# Minibinder design against an SDR family oxidoreductase

The target is an SDR family NAD(P)-dependent oxidoreductase from Oscillatoriophycideae.

Target sequence: MSKELFDLTGKVAIVTGAARGLGKAIAQGLANAGASVVIADIDYVEAEATARTIGNALALDVDVTVRAACLQLVNQTLTHYGKLDIMVCNAGVDIIKPAEELAENEWDAILMLT

Starting binder sequence: GEEERRRYLREYFAPVLINDDERGRRYVIVVERIIYYDDDGPHPRFTLTVYDEDGEPVEEVDVDDEDADLSAEEIVKALLAKISRLFRRR

Backbone model:
Amino acid sequence: MSKELFDLTGKVAIVTGAARGLGKAIAQGLANAGASVVIADIDYVEAEATARTIGNALALDVDVTVRAACLQLVNQTLTHYGKLDIMVCNAGVDIIKPAEELAENEWDAILMLT
Amino acid sequence: GEEERRRYLREYFAPVLINDDERGRRYVIVVERIIYYDDDGPHPRFTLTVYDEDGEPVEEVDVDDEDADLSAEEIVKALLAKISRLFRRR
Repeated sequence: MSKELFDLTGKVAIVTGAARGLGKAIAQGLANAGASVVIADIDYVEAEATARTIGNALALDVDVTVRAACLQLVNQTLTHYGKLDIMVCNAGVDIIKPAEELAENEWDAILMLT
Repeated sequence: GEEERRRYLREYFAPVLINDDERGRRYVIVVERIIYYDDDGPHPRFTLTVYDEDGEPVEEVDVDDEDADLSAEEIVKALLAKISRLFRRR
């Protein structure tokens, strides 16, 4: 029997694009390791359903192509949990396009709050 | 060279930003899929690279062997292991 040594107790994570697919799997893994997880997705209804499945999670809607929305996502996370330790920039990874702005907005949001 | 570049395809997967306030450290974990092509076809491979605040690579780990596609579960395991280790460093 393998022993999982992933201990993220007390950490707060945002996962974008987390309502389904790889993002959901990453969010579930973080929660299983003890983190509090924000399920951030443009599809709020599915994000909320995913958050209920995971447990220690909060659903927030976000359009990562909108810089102000990314900043609000980080602010809402800070208001609710008091910290932000991990940000998984998963939104848009299912699309093979030259639109690098998606990850840039997410990165800018965390840089502006630090 | 140019021939070498034409034999590779690189894709980013889920970049992860780490903010370790306790130690005053920030990292970026970048997961890339590199697909190498030869006469037998495509050979996908995943690599996780950890960069510090200055953009310098401080760790690189192959996630899987060269001949296998990673499942979502394997990608998640590799990410969690790296994230957990970065917060445990003294």

All structures and effects on binding described here are computed predictions, not measurements.

## The binder's helix and pairing strand

I75K/F87W ranks far lower than the starting design, which remains the running best. Binder Ile75 grazes target Leu22, whereas lysine finds no steady partner. Trp87 meets the same target residues as phenylalanine: Lys11, Asp85 and Ile86. Either the added charge or the larger ring could be responsible.

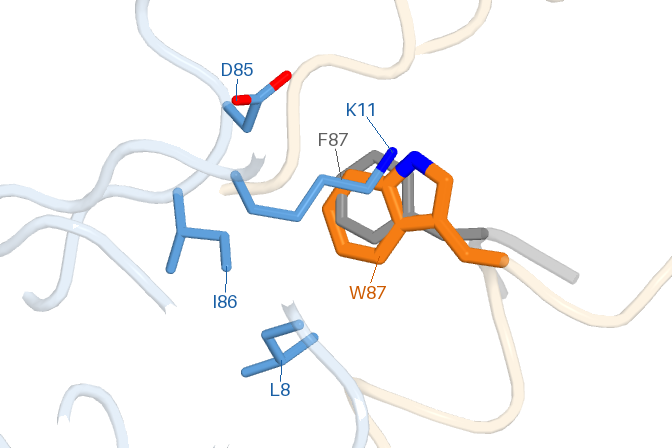
F87W, with the old side chain gray, the new one orange, and target Leu8, Lys11, Asp85 and Ile86 blue. These views use one predicted model apiece and draw its polar contacts as dashes; some don't hold up in repeat predictions, and the text doesn't count them.

Predicted affinity falls with V16M/K77L. Binder Met16 still rests on target Val88, and Leu77 lies against target Met1 and Phe6, where lysine only brushes Glu4 and Phe6. The pose shifts, possibly because the longer methionine fits poorly in valine's place.

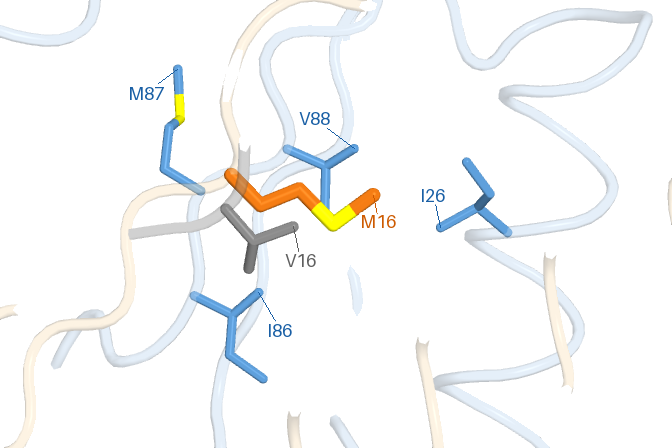
V16M beside target Ile26, Ile86, Met87 and Val88.

V16Y/S84H is predicted to weaken binding greatly. The binder adopts a different pose, with residue 16 leaving target Val88 for Val74, Leu84 and Met87, and binder His84 settling against target Phe6 and Asp7. The original site may lack room for tyrosine.

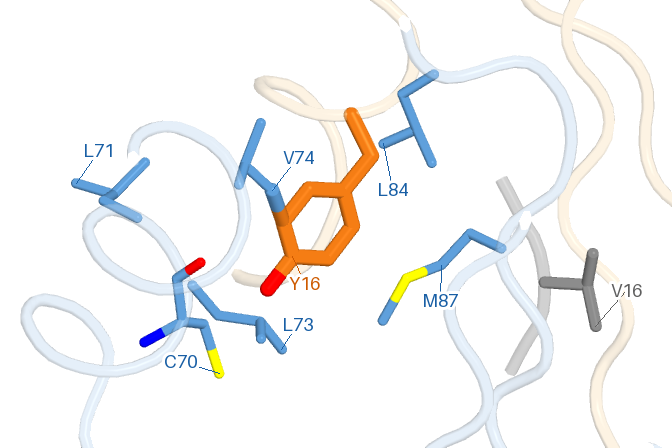
V16Y near target Val74, Leu84 and Met87, with the old binder overlaid on the new pose.

For R26Y/L79W, the predicted effect is strongly negative. Beforehand, binder Leu79 sits against target Ile26, and binder Arg26 just reaches target Thr114. The new design cannot be placed reliably on the target, so crowding by tryptophan is only a guess.

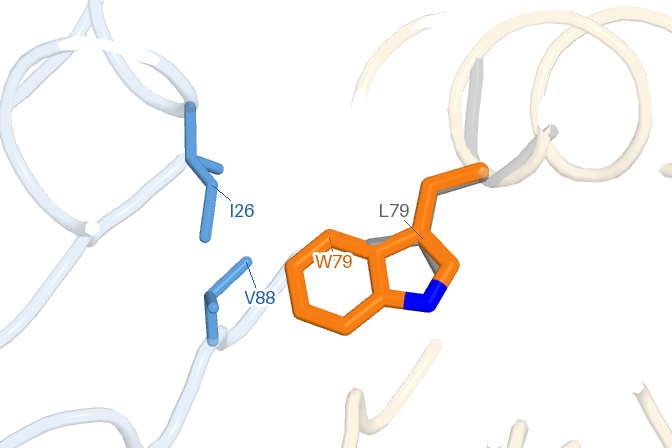
L79W with target Ile26 and Val88.

P15T/L17F ranks higher and becomes the running best. Both binder positions keep their backbone hydrogen bonds, 15 to target Cys89 and 17 to target Met87. Thr15 gives up proline's packing against target Cys89 and Trp107. Phe17 retains leucine's contacts with target Cys89, Trp107 and Ile110 and adds packing against Met87 and Ala103. The ring plausibly fills this hydrophobic patch more fully, although neither substitution is tested alone.

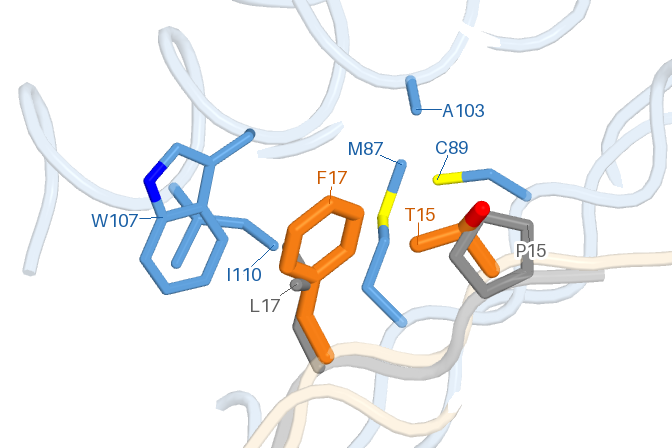
P15T/L17F among target Met87, Cys89, Ala103, Trp107 and Ile110.

Adding V16M/R88Y makes predicted affinity fall sharply. Binder Met16 stays on target Val88, while Tyr88 only skims target Asp7. Binder Tyr12 and Phe13 trade partners, moving to target Leu22 and Ala99 respectively. Another rearrangement alongside a larger residue 16 suggests that compact valine, a good strand former, helps seat this segment.

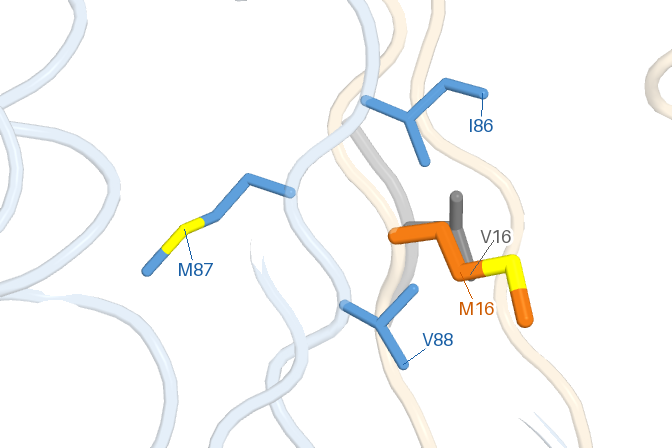
V16M next to target Ile86, Met87 and Val88.

## The rim and the hydrophobic face

Y12V/R88W leaves the ranking about the same and is not kept. Binder residue 12 exchanges packing against target Ala99 for a faint contact with Ile96. Trp88 donates a hydrogen bond to the backbone of target Asp7, where arginine has no lasting partner. These changes may cancel, or both may matter little.

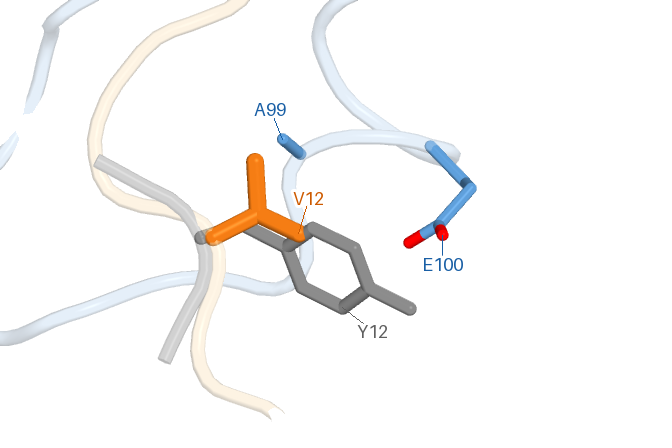
Y12V near target Ala99 and Glu100.

The predicted effect of L80V/S84M is neutral, so the running best stands. The shorter binder Val80 holds target Gly29 and Leu30 but loses Phe6, as do binder Lys77 and Ala81. Met84 reaches target Leu8 and Ala33, and binder Phe87 also gains Leu8. Hydrophobic contact seems to be redistributed without net benefit.

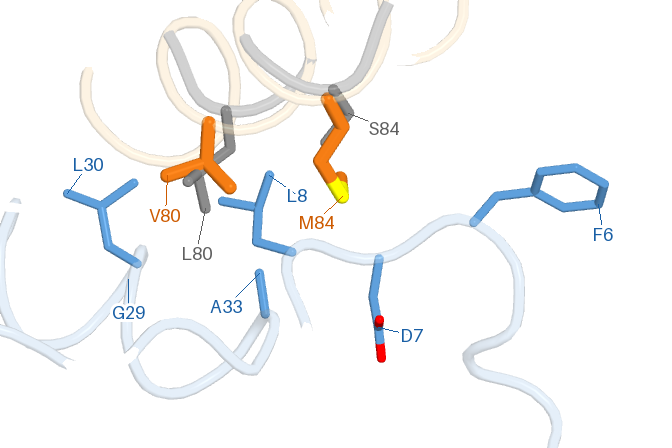
L80V/S84M with target Phe6, Leu8, Gly29, Leu30 and Ala33.

F17I/V76A ranks about level with the running best and is set aside. Binder Ile17 keeps the backbone bond and contacts with target Met87, Trp107 and Ile110, losing Cys89 and Ala103. Ala76 still meets target Ala25 and Ile26. Elsewhere the helix loses target Asp85 but gains contacts with Leu22, Phe6 and Leu8, which may compensate. In this pairing, residue 17 need not be aromatic.

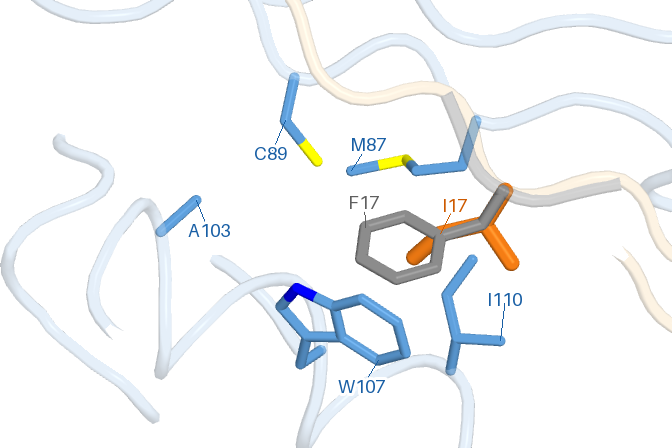
F17I among target Met87, Cys89, Ala103, Trp107 and Ile110.

N19H/V76F is predicted to weaken binding. Binder His19 preserves the backbone bond to target Asp85. Phe76 adds target Leu22 to valine's contacts with Ala25 and Ile26, but neighboring binder Lys77 loses target Phe6. The ring may disturb the helix's seating, or losing asparagine may carry the cost.

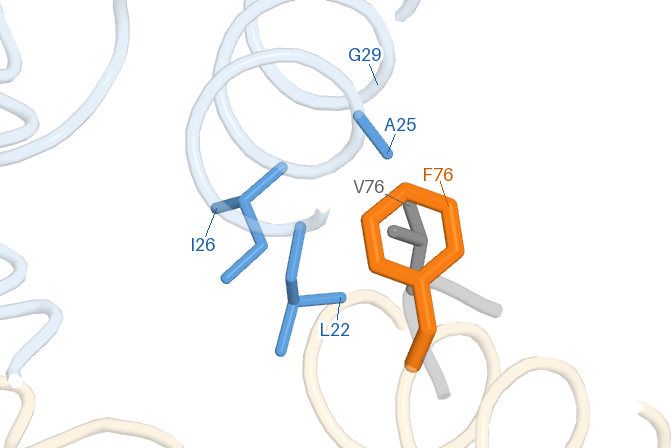
V76F against target Leu22, Ala25, Ile26 and Gly29.

With L9I/A72K, predicted affinity rises, and both substitutions join P15T/L17F in the running best. Binder residue 9 has no steady target contact before or after. Ala72 scarcely reaches target Leu22 and Ala25, whereas Lys72 lies against both and Gly21. These partners are uncharged, so lysine's long hydrocarbon stem probably supplies the benefit, though an indirect contribution from Ile9 remains possible.

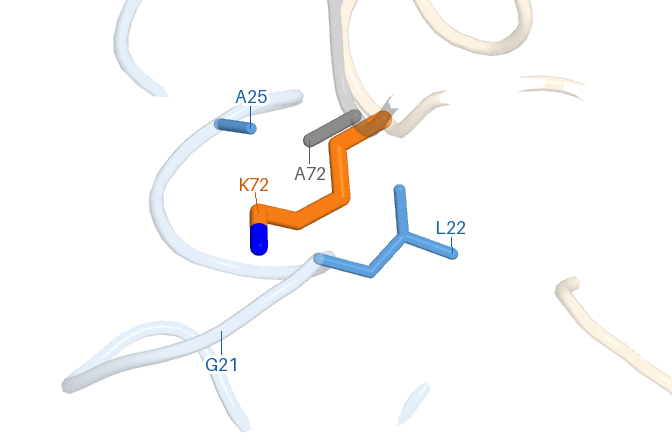
A72K beside target Gly21, Leu22 and Ala25.

## The strand's flanks and the helix's C-terminal half

E11Q/N19D ranks lower than this running best. Binder residue 11 stays clear of the target in both forms. Asp19 keeps the backbone bond to target Asp85 but brings a negative charge near that acidic residue, which may be unfavorable. Binder Ile75 also loses contact with target Leu22.

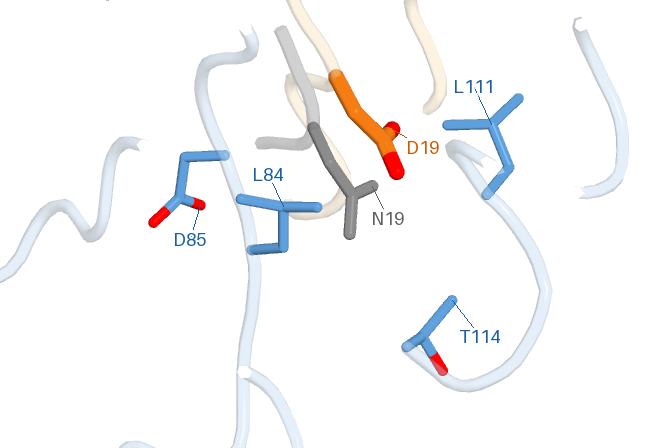
N19D near target Leu84, Asp85, Leu111 and Thr114.

Predicted affinity holds steady with R7Y/S84T, which is not carried forward. Neither arginine nor tyrosine at binder position 7 engages the target. Thr84 only brushes target Phe6, Asp7 and Leu8, where serine rests against Phe6, while binder Thr15 gains target Ala103. Position 84 again appears to tolerate some variation.

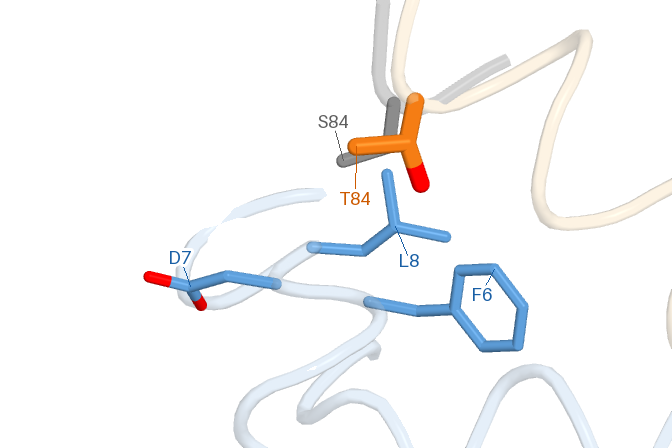
S84T with target Phe6, Asp7 and Leu8.

Y12G/R26T has a negative predicted effect. Binder Tyr12 leans on target Ile96, while glycine merely grazes target Leu22 and Val93. Binder residue 26 loses its light touch on target Thr114. Since valine at 12 is tolerated in an earlier design, glycine's flexibility may matter more than the missing ring, though R26T could also contribute.

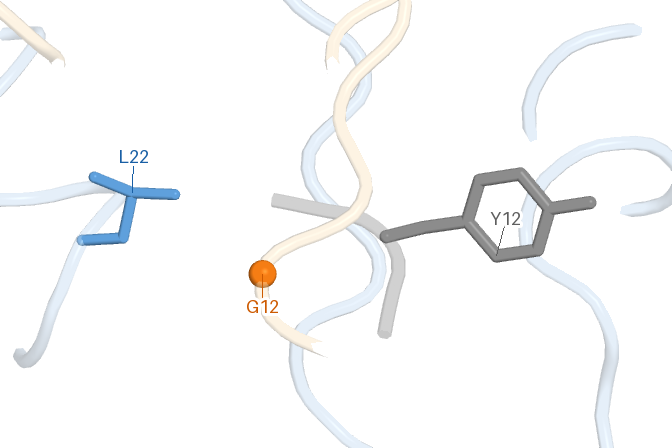
Y12G near target Leu22, with the old binder overlaid on the new pose.

A steep fall in predicted affinity follows N19A/I83V. Binder Ala19 keeps the backbone bond to target Asp85, and Val83 still meets target Leu8 and Ile86. However, binder Ile18 loses target Ile86 and binder Ile75 loses target Leu22. Looser packing is plausible, but the contacts do not explain the size of the drop.

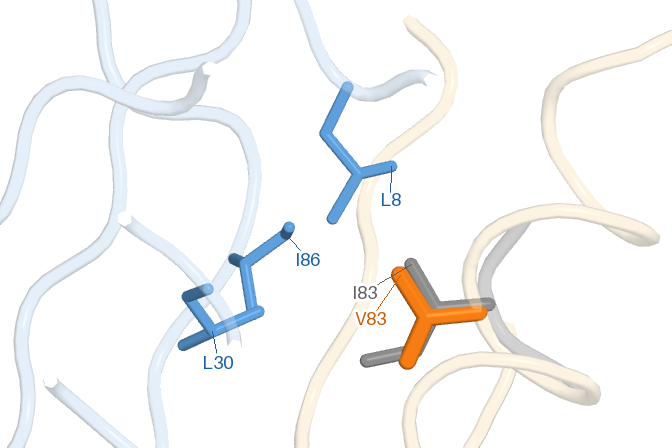
I83V among target Leu8, Leu30 and Ile86.

F13L/L80V makes little difference to predicted binding and is not retained. Binder Leu13 stays on target Leu22, and Val80 keeps target Phe6, Gly29 and Leu30, so smaller hydrophobic residues seem adequate. The binder's Ile18 and Ile75 contacts disappear here too, suggesting that their loss alone is not costly.

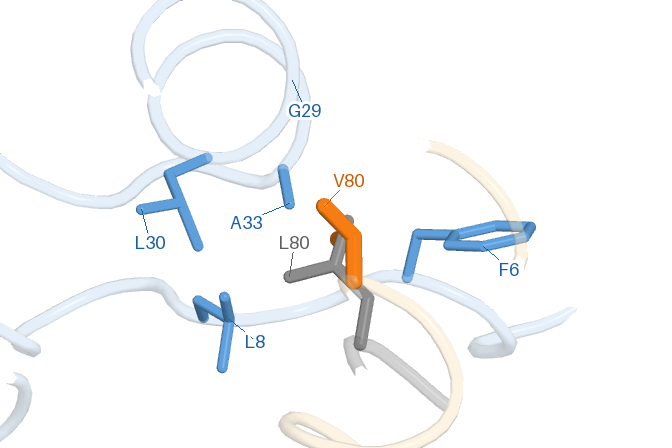
L80V beside target Phe6, Leu8, Gly29, Leu30 and Ala33.

R10M/F87H ranks far lower. Binder residue 10 loses only a glancing contact with target Ile96. Phe87 spans target Leu8, Lys11, Asp85 and Ile86, of which histidine retains just Lys11. The smaller, more polar ring probably covers this patch poorly, making it the likelier cause.

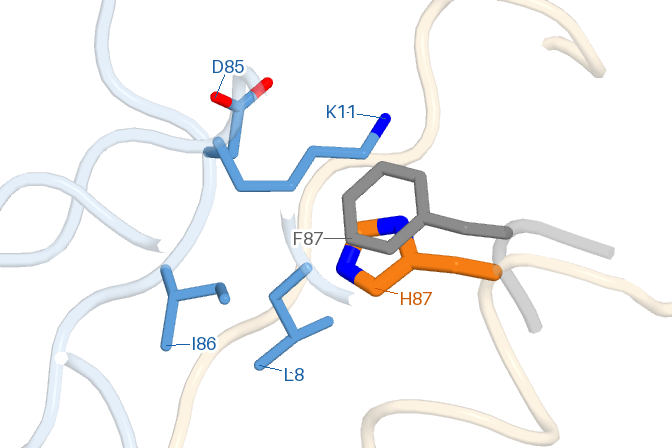
F87H with target Leu8, Lys11, Asp85 and Ile86.

## The whole interface

The best design overall carries L9I/P15T/L17F/A72K. It ranks higher than the start, and its interface is predicted with confidence.

Final binder sequence: GEEERRRYIREYFATVFINDDERGRRYVIVVERIIYYDDDGPHPRFTLTVYDEDGEPVEEVDVDDEDADLSKEEIVKALLAKISRLFRRR

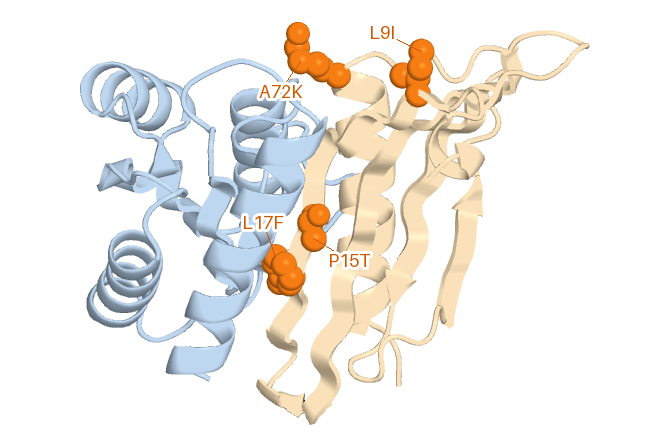
The final complex, with the target pale blue, the binder pale orange and side chains that differ from the start as orange spheres.

The predictions favor a binder strand whose residues 15, 17 and 19 form backbone hydrogen bonds with target Cys89, Met87 and Asp85. Along it, they favor compact Val16 over target Val88 and a substantial hydrophobic residue at 17 facing target Trp107 and Ile110, here phenylalanine paired with Thr15. Asn19 is worth keeping, since every design replacing it ranks lower.

On the binder helix, they favor nonpolar contact: the stem of Lys72 against target Gly21, Leu22 and Ala25, a small residue at 76 and Leu79 against target Ile26, leucine or valine at 80 over target Gly29 and Leu30, and Ile83 and Phe87 over target Leu8 and Ile86.

They disfavor designs with larger residues at binder position 16, bulky rings at 76 or 79, glycine at 12, lysine at 75, valine at 83, or tryptophan or histidine at 87. Because the substitutions come in pairs, each single-position preference remains an inference.